# Mutations in a minibinder against a DjlA N-terminal domain protein

Target, the co-chaperone DjlA N-terminal domain-containing protein of Psychroflexus gondwanensis (possibly a single domain of it): MEKIHKTELYFYQKLGELFYAISASDQLVKEEEYKALVQIVEKEWKSESDYDNEFNTNAANQISIVFNWFDYERMDSEECYKNFVNFYLEHKTLFTEKKKSLILKTAQTITDALGGTNKSELIMITKLRLLFEKE

Starting binder, 92 residues: MKTLDELIKEIKDFREKHRGEKETKELRKKRLEFLEKIAKEIEEIMKENGIDLELFKDFLDLLKQIPSPGLLLFHYVDYIERLKKKIEEKKQ

Modelled complex:
């Protein structure tokens, strides 16, 4: 079995941290937001790999697992977002146009779960969009 | 032999018991010893259900790259949930 590259593992962990930061921006994460994240990871993020089965240790699973862990620990939303920004700036080459688009889609999908995106979540998604539009 | 639901409960109970505790060498050791016990029970259940243990080896190799024992608890619950689904599918 080929080992998962450490940078790739870190990439998906940072996405979990980002999505937690957006979802938890002004209140506790809603169960529907977590469920929406799990579904989009299964359907869209895992399809980026050559192998897809429910028992697979696919690195994309890090997204939902880290999200759930950070929610359990009640991690600080603003600190999590700053950590993502630092990672993005250090590893810009990992963030292809396709990945940026999927990240924004994922953020919008989870915040639209159950009653739509609130003001704090919209502000965070707007910050993220502006970050990706900078060179 | 414990069921997969009982293992999930054990992990969740362990995690809640230590919630908010500072990460000390003693807590880190307790978590790793606990997870070693859980891993052995998972292997026995997989063996009983005819599930290839190479799949569990792949999971354990992934976990070696994860530095936080707290996060490992969440990985084990996720893995057990997936194992539960696979066993249910074999019965159909």
């Amino acid at each position: 079995m080929e080992k998962i590259h450490k940078t790739e593992l870190y990439f998906y962990q940072k996405l979990g941290e980002l999505f937690y930061a957006i979802s938890a921006s002004d209140q506790l994460v809603k169960e529907e937001e977590y469920k929406a994240l799990v579904q989009i990871v299964e359907k869209e993020w895992k399809s980026e790999s050559d192998y897809d089965n429910e028992f697979n240790t696919n690195a994309a699973n890090q997204i939902s697992i880290v999200f759930n862990w950070f929610d359990y620990e009640r991690m600080d939303s603003e600190e999590c977002y700053k950590n993502f920004v630092n990672f993005y700036l250090e590893h810009k080459t990992l963030f292809t146009e396709k990945k940026k688009s999927l990240i924004l889609k994922t953020a919008q999908t989870i915040t639209d779960a159950l009653g739509g995106t609130n003001k704090s979540e919209l502000i965070m998604i707007t910050k993220l969009r502006l970050l990706f539009e900078k060179e | 032999m414990k069921t997969l639901d009982e293992l999930i409960k054990e992990i969740k109970d362990f995690r809640e018991k230590h919630r908010g505790e500072k990460e000390t060498k003693e807590l880190r050791k307790k978590r790793l010893e606990f997870l070693e016990k859980i891993a052995k029970e998972i292997e026995e259940i997989m063996k009983e259900n005819g599930i290839d243990l190479e799949l569990f080896k792949d999971f354990l190799d992934l976990l070696k790259q994860i530095p936080s024992p707290g996060l490992l608890l969440f990985h084990y619950v996720d893995y057990i949930e997936r194992l539960k689904k696979k066993i249910e599918e074999k019965k159909q």

The site centred on a target helix bearing Gln62, Ile65, Val66, Trp69 and Tyr72, with Leu9 and the loop residue Phe55 nearby. The binder met it mainly through helices 3 and 4, with help from helix 1. All structures and outcomes described here were computed predictions, plausible but unverified by experiment. Mutations were always in the binder, and each mutant was built on and compared with the baseline, the best design up to that point.

1. The first mutant was p.Glu41Arg + p.Lys86Tyr + p.Lys90Arg. Lys86 in binder helix 4 had rested against target Phe55, while Glu41 (helix 2) and Lys90 (helix 4) had no lasting contact with the target. The predicted effect was neither stronger nor weaker binding, and the starting design remained the baseline. The new tyrosine lay against target Glu54 and Phe55, and neither arginine engaged the target, so the interface had apparently changed little.

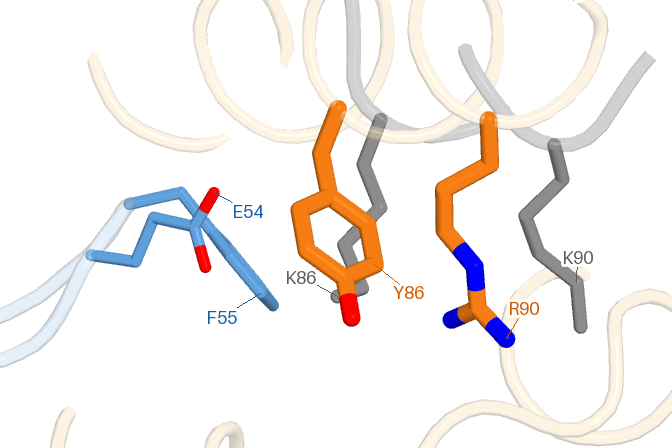
p.Lys86Tyr + p.Lys90Arg with target Glu54 and Phe55, showing old side chains in gray, new ones in orange and target residues in blue. These views use one predicted model apiece and draw its polar contacts as dashes; some don't hold up in repeat predictions, and the text doesn't count them.

2. Before p.Leu55Pro + p.Asp58Asn + p.His75Asn, Leu55 and Asp58 of binder helix 3 had touched target Phe55 and Met1 respectively. His75 of helix 4 had hydrogen-bonded to target Gln62 and leaned on Ile65. Next to the baseline, this mutant was predicted to bind far better, and all three mutations were kept. Pro55 and Asn75 retained their predecessors' contacts, while Asn58 left target Met1 and binder Ser68 left target Trp69. The contacts did not explain the gain, and no single mutation could be credited.

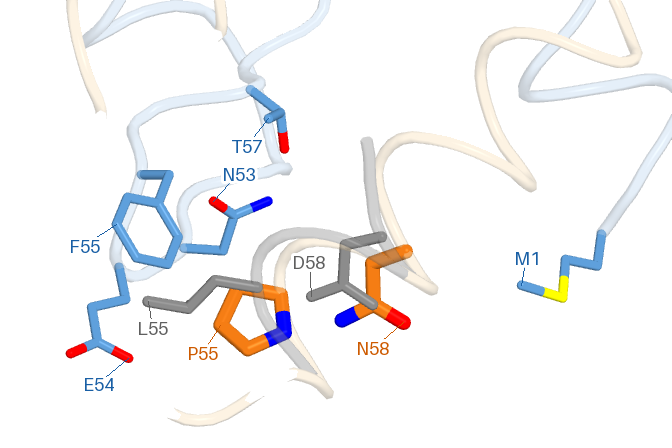
p.Leu55Pro + p.Asp58Asn with target Met1, Asn53, Glu54, Phe55 and Thr57.

3. Made alone, p.Lys86Tyr replaced a lysine that now touched target Phe55 and formed a salt bridge with Glu54. With this mutation the complex was expected to be more stable, and the mutant became the baseline. Tyr86 lay against target Phe55, and binder Arg15, Leu62 and Arg82 picked up contacts with target Tyr72, Thr57 and Phe55 respectively. An aromatic neighbour for Phe55 may have outweighed an exposed salt bridge, although the same mutation had brought no net gain with the different background and companions of mutant 1.

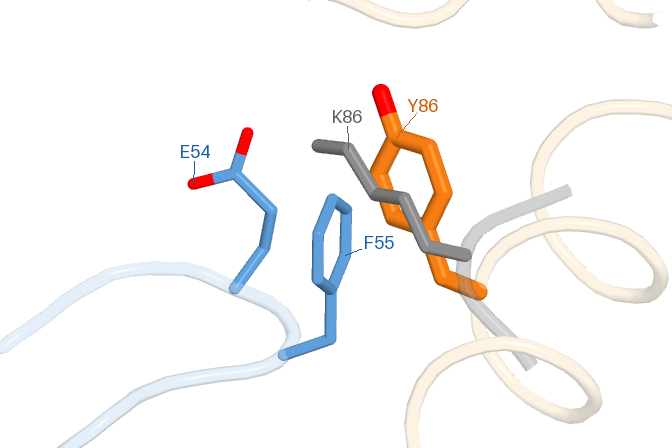
p.Lys86Tyr with target Glu54 and Phe55.

4. In p.Glu16Ala + p.Leu71Met + p.Asp78Leu, the helix 1 glutamate had hydrogen-bonded to target Tyr72. On helix 4, the leucine had covered target Val66 and Trp69, and the aspartate had touched target Ile65. The computed effect was much weaker binding, and the mutant was dropped. Ala16 bonded to Tyr72 only through backbone, Met71 additionally reached target Gln13, and Leu78 additionally reached target Asn61. The extra contacts may have come with a poorer fit, but the cause was not isolated.

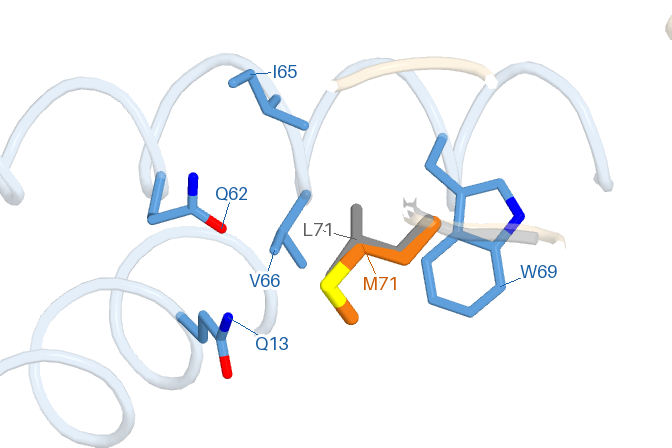
p.Leu71Met with target Gln13, Val66 and Trp69.

5. The mutant p.Met46Gln + p.Ile51Val + p.Arg82Leu altered binder neighbours of target Phe55 in helix 2, a loop and helix 4. The arginine had also formed a salt bridge with target Glu42 and a hydrogen bond with Asn61. Predicted binding was far worse than for the baseline, which stood. Gln46 and Val51 made no steady contact, Leu82 only grazed target Phe55 and Asn56, and the binder shifted position. Uncovering Phe55 and removing the arginine's polar links could both have contributed.

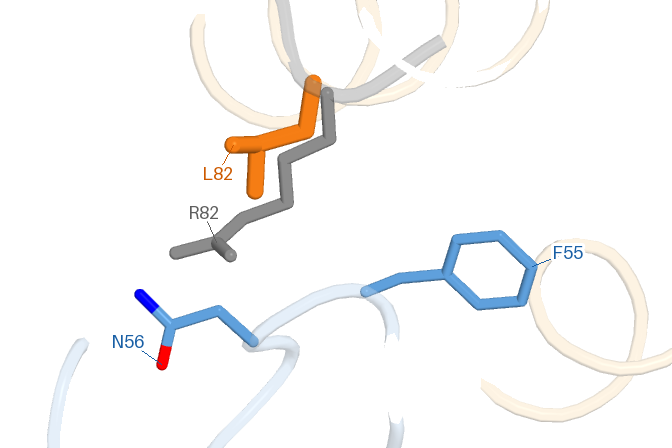
p.Arg82Leu with target Phe55 and Asn56, the earlier binder superimposed on the mutant.

6. Next came p.Arg15Trp + p.Leu62Phe + p.Tyr79Met, in helices 1, 3 and 4. On the target, the arginine had touched Tyr72, the leucine Leu9 and Thr57, and the tyrosine Phe55. The resulting complex was expected to be less stable, and the baseline was unchanged. Trp15 still met target Tyr72, but Phe62 kept only Leu9, and Met79 lost Phe55. Binder Phe56 came against target Asn53 and Phe55 as binder Pro55 withdrew, and binder Leu71 lost target Val66. This rearranged packing was probably less snug.

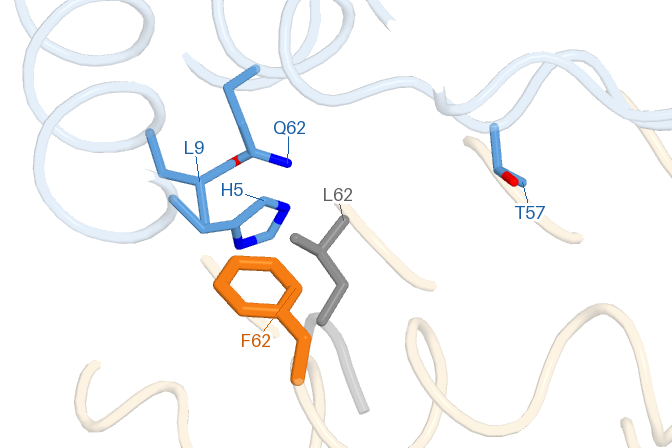
p.Leu62Phe with target His5, Leu9, Thr57 and Gln62.

7. In p.Arg31Lys + p.Glu36Asp + p.Gly70Asp, the first two positions, in helix 2, had no steady target partner, and the helix 4 glycine had only brushed target Trp69. The predicted effect was stronger binding, and all three mutations entered the baseline. Asp70 rested against Trp69, despite the like charge of target Glu73 nearby, while Lys31 and Asp36 stayed off the interface. Added contact with the tryptophan was a plausible reason, though it was never tested alone.

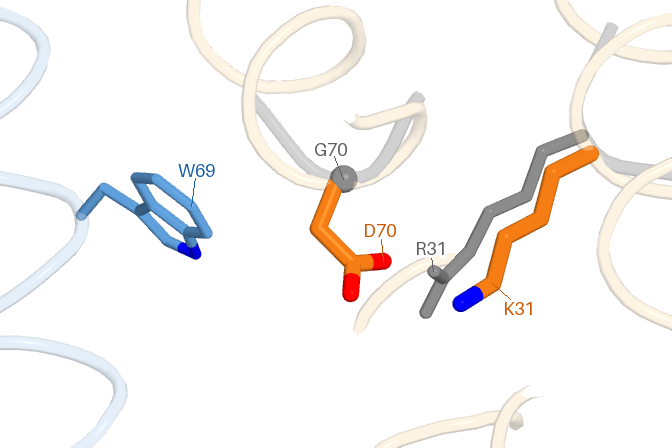
p.Gly70Asp + p.Arg31Lys with target Trp69.

8. The single mutation p.Phe74Asp replaced a helix 4 ring that had sat among target Asn68, Trp69 and Tyr72. Compared with the baseline, the mutant was predicted to bind far worse and was discarded. Asp74 only skimmed target Ile65 and Trp69, and binder Gln65 lost its hydrogen bond to the backbone of target Ile4. A short, charged side chain presumably could not fill this largely aromatic patch and was costly to withdraw from water.

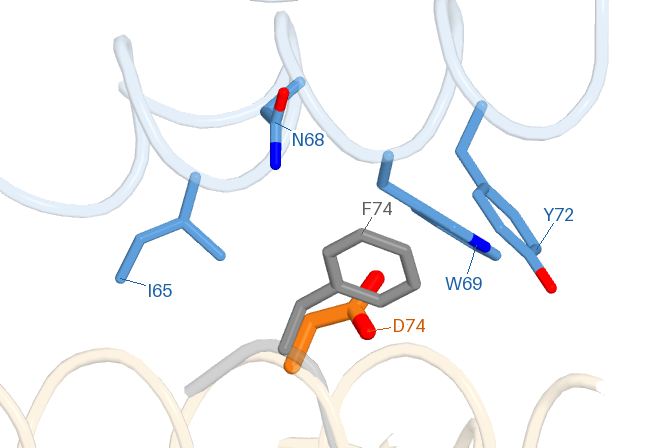
p.Phe74Asp with target Ile65, Asn68, Trp69 and Tyr72.

9. With p.Tyr79Phe, a hydroxyl was removed from a helix 4 ring that had lain against target Phe55. The modelled complex was less stable, so the tyrosine stayed. Phe79 kept that contact and, along with binder Phe59, reached target Thr57, which binder Leu62 no longer touched. The hydroxyl may have influenced local packing, but no hydrogen bond to the target accounted for its value.

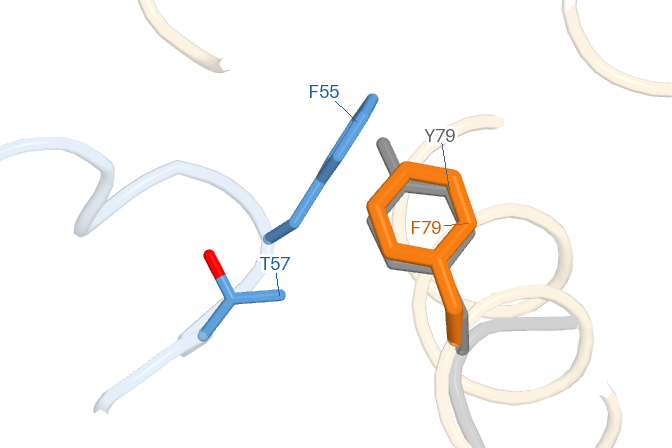
p.Tyr79Phe with target Phe55 and Thr57.

10. All of p.Leu71Met + p.Phe74Gln + p.Tyr86Thr lay in helix 4. On the target, the leucine had met Val66 and Trp69, the phenylalanine Asn68, Trp69 and Tyr72, and the tyrosine Phe55. Much weaker binding was predicted, and nothing was carried forward. The mutant could not be placed reliably on the target, leaving its contacts unknown. Trading two aromatic rings for polar groups may have removed too much hydrophobic surface.

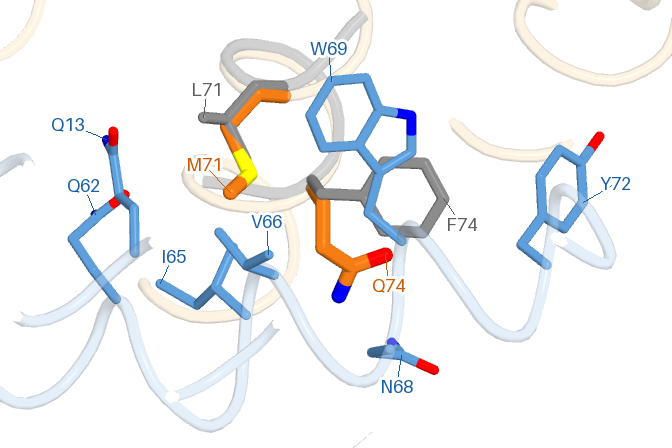
p.Leu71Met + p.Phe74Gln superimposed on the baseline complex, with target Val66, Asn68, Trp69 and Tyr72.

11. Before p.Arg19Glu + p.Asn75Asp + p.Glu89Asp, the loop arginine had lain along target Tyr72 and hydrogen-bonded to its backbone. In helix 4, the asparagine had bonded to target Gln62 and touched Ile65, and the glutamate had sat near target Glu54. This mutant was predicted to bind far worse than the baseline and was set aside. Its position was too uncertain to assign contacts. Added negative charge and lost hydrogen-bond donors may have suited this acidic target poorly.

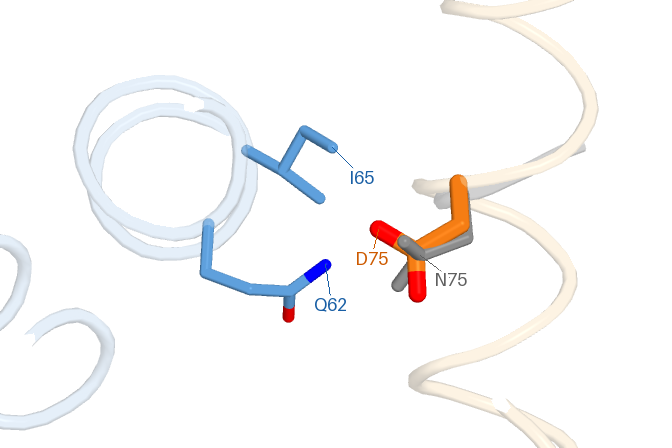
p.Asn75Asp superimposed on the baseline complex, with target Gln62 and Ile65.

12. The mutant p.Leu62His + p.Leu71Ile + p.Leu83Ile replaced three leucines. The first, in helix 3, had touched target Leu9 and Thr57. In helix 4, the second had touched target Val66 and Trp69, and the third target Phe55. With these mutations the complex was expected to be much less stable, and the baseline held. His62 and Ile83 kept the same partners, but Ile71 lost Val66, and binder Arg19 moved from target Tyr72 to Glu73. Altered side-chain shapes probably loosened the fit.

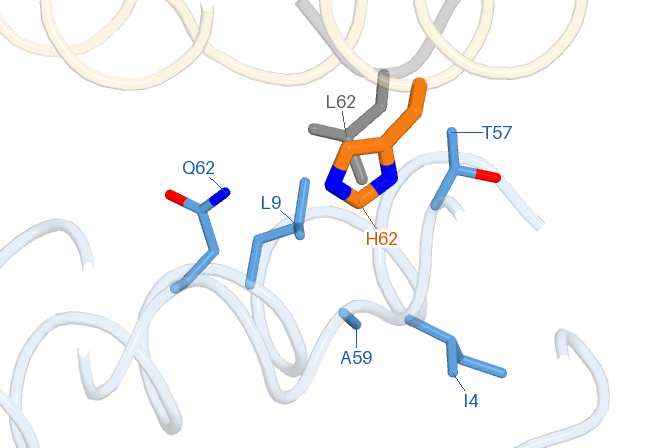
p.Leu62His with target Ile4, Leu9, Thr57 and Gln62.

13. On its own, p.Leu71Ile exchanged the leucine over target Val66 and Trp69 for its isomer. The expected effect was much weaker binding, and leucine was retained. Ile71 touched both residues, and although binder Leu62 lost target Thr57, the contacts hardly explained so large a drop. Isoleucine branches nearer the backbone and may have fitted the helix or the site less well. This mutation might also have accounted for much of the loss in mutant 12.

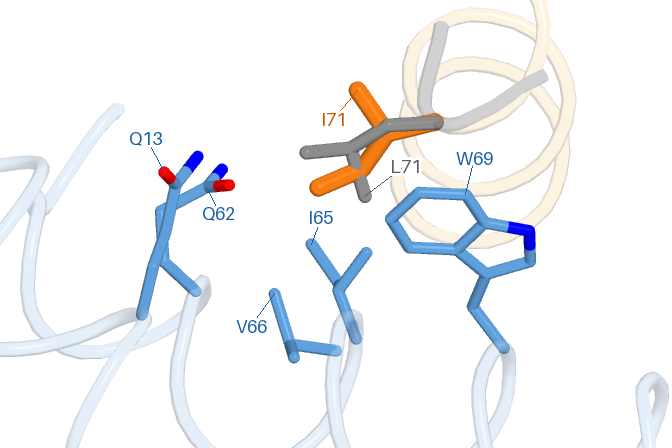
p.Leu71Ile with target Ile65, Val66 and Trp69.

14. In p.Arg15His + p.Leu71Glu + p.Asn75Ser, the former target partners were Tyr72 for the arginine, Val66 and Trp69 for the leucine, and Gln62 and Ile65 for the asparagine. Next to the baseline, the mutant was predicted to bind far worse and was not kept. His15, Glu71 and Ser75 hydrogen-bonded to target Glu73, Gln13 and Gln62 respectively, but gave up the packing against Tyr72, Val66 and Ile65. Polar bonds apparently did not repay the lost nonpolar contact.

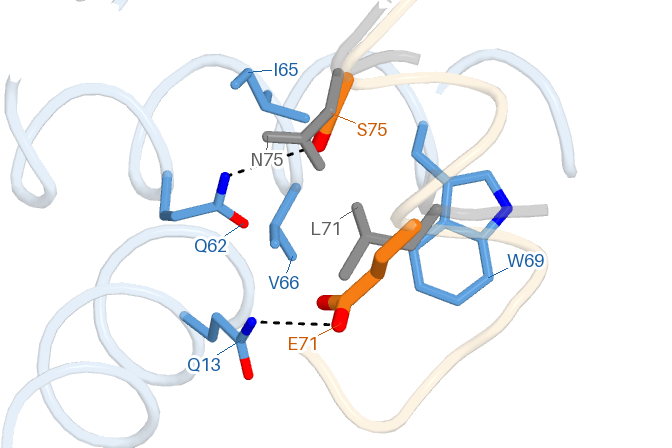
p.Leu71Glu + p.Asn75Ser with target Gln13, Gln62, Ile65, Val66 and Trp69.

15. The mutation p.Ile51Leu changed a binder loop residue that had touched target Phe55. The complex was expected to be about as stable as before, and the baseline kept its isoleucine. Leu51 made no lasting contact with the target, which suggested that this contact contributed little.

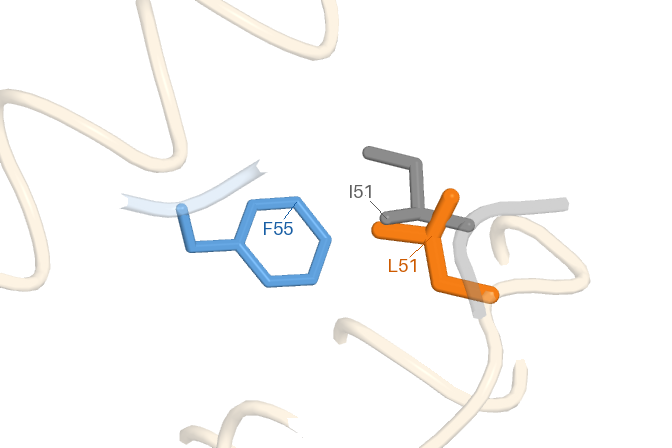
p.Ile51Leu with target Phe55.

16. Before p.Glu16Asn + p.Leu62Met + p.Phe74Leu, the glutamate had hydrogen-bonded to target Tyr72, the leucine had touched target Leu9 and Thr57, and the phenylalanine had spanned target Asn68, Trp69 and Tyr72. The modelled effect was much weaker binding, and the mutant was dropped. Asn16 preserved the hydrogen bond and Met62 added target Ile4, but Leu74 reached only Trp69. Loss of the ring was a plausible cause, consistent with mutants 8 and 10 but not isolated here.

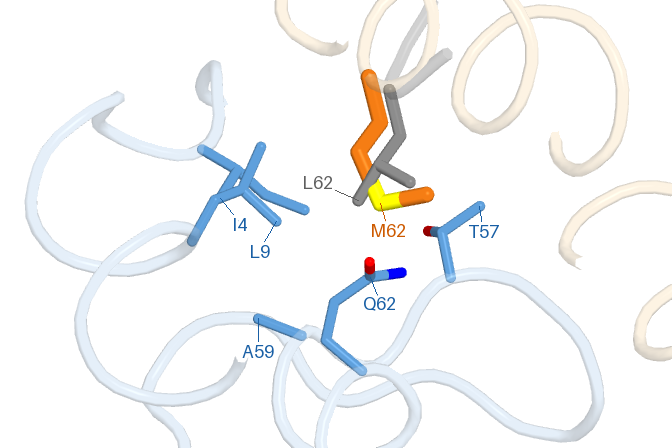
p.Leu62Met with target Ile4, Leu9 and Thr57.

The best design overall was mutant 7, which carried p.Arg31Lys + p.Glu36Asp + p.Leu55Pro + p.Asp58Asn + p.Gly70Asp + p.His75Asn + p.Lys86Tyr. It was predicted to bind far better than the starting design, through a confidently modelled interface.

Final binder: MKTLDELIKEIKDFREKHRGEKETKELRKKKLEFLDKIAKEIEEIMKENGIDLEPFKNFLDLLKQIPSPDLLLFNYVDYIERLKKYIEEKKQ

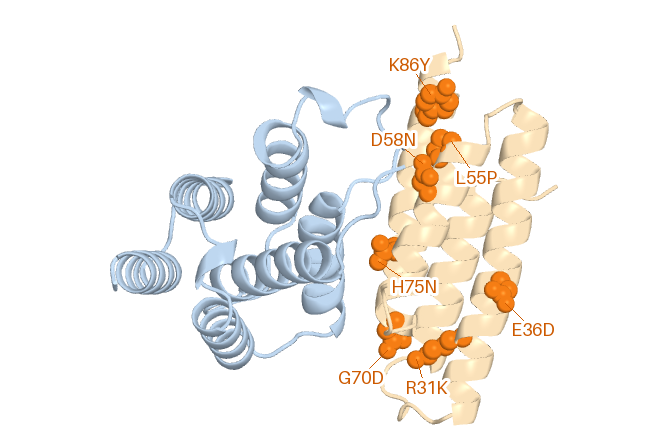
The whole final complex, with the target in pale blue, the binder in pale orange and side chains that differ from the start as orange spheres.

The predictions favored a binder whose helix 4 fitted closely against the target's nonpolar surface, with an aromatic Phe74 among target Asn68, Trp69 and Tyr72, and Leu71 over target Val66 and Trp69. Around target Phe55 they favored tyrosines at binder positions 79 and 86. Each of these four choices was supported by a single mutation.

Other preferences rested on combined mutations and were less certain. They included binder Pro55 and Leu83 beside target Phe55, binder Leu62 on target Leu9, and binder Asp70 against target Trp69. The favored polar links ran from binder Asn75 to target Gln62, from binder Arg82 to target Glu42 and Asn61, and from binder Glu16 and Arg19 to target Tyr72.

The predictions argued against losing the ring at binder position 74, broadly uncovering target Phe55, or placing acids at binder positions 19 and 75 together. Even conservative exchanges at positions 71 and 79 weakened predicted binding, and new hydrogen bonds or salt bridges did not rescue mutants that had lost the central packing.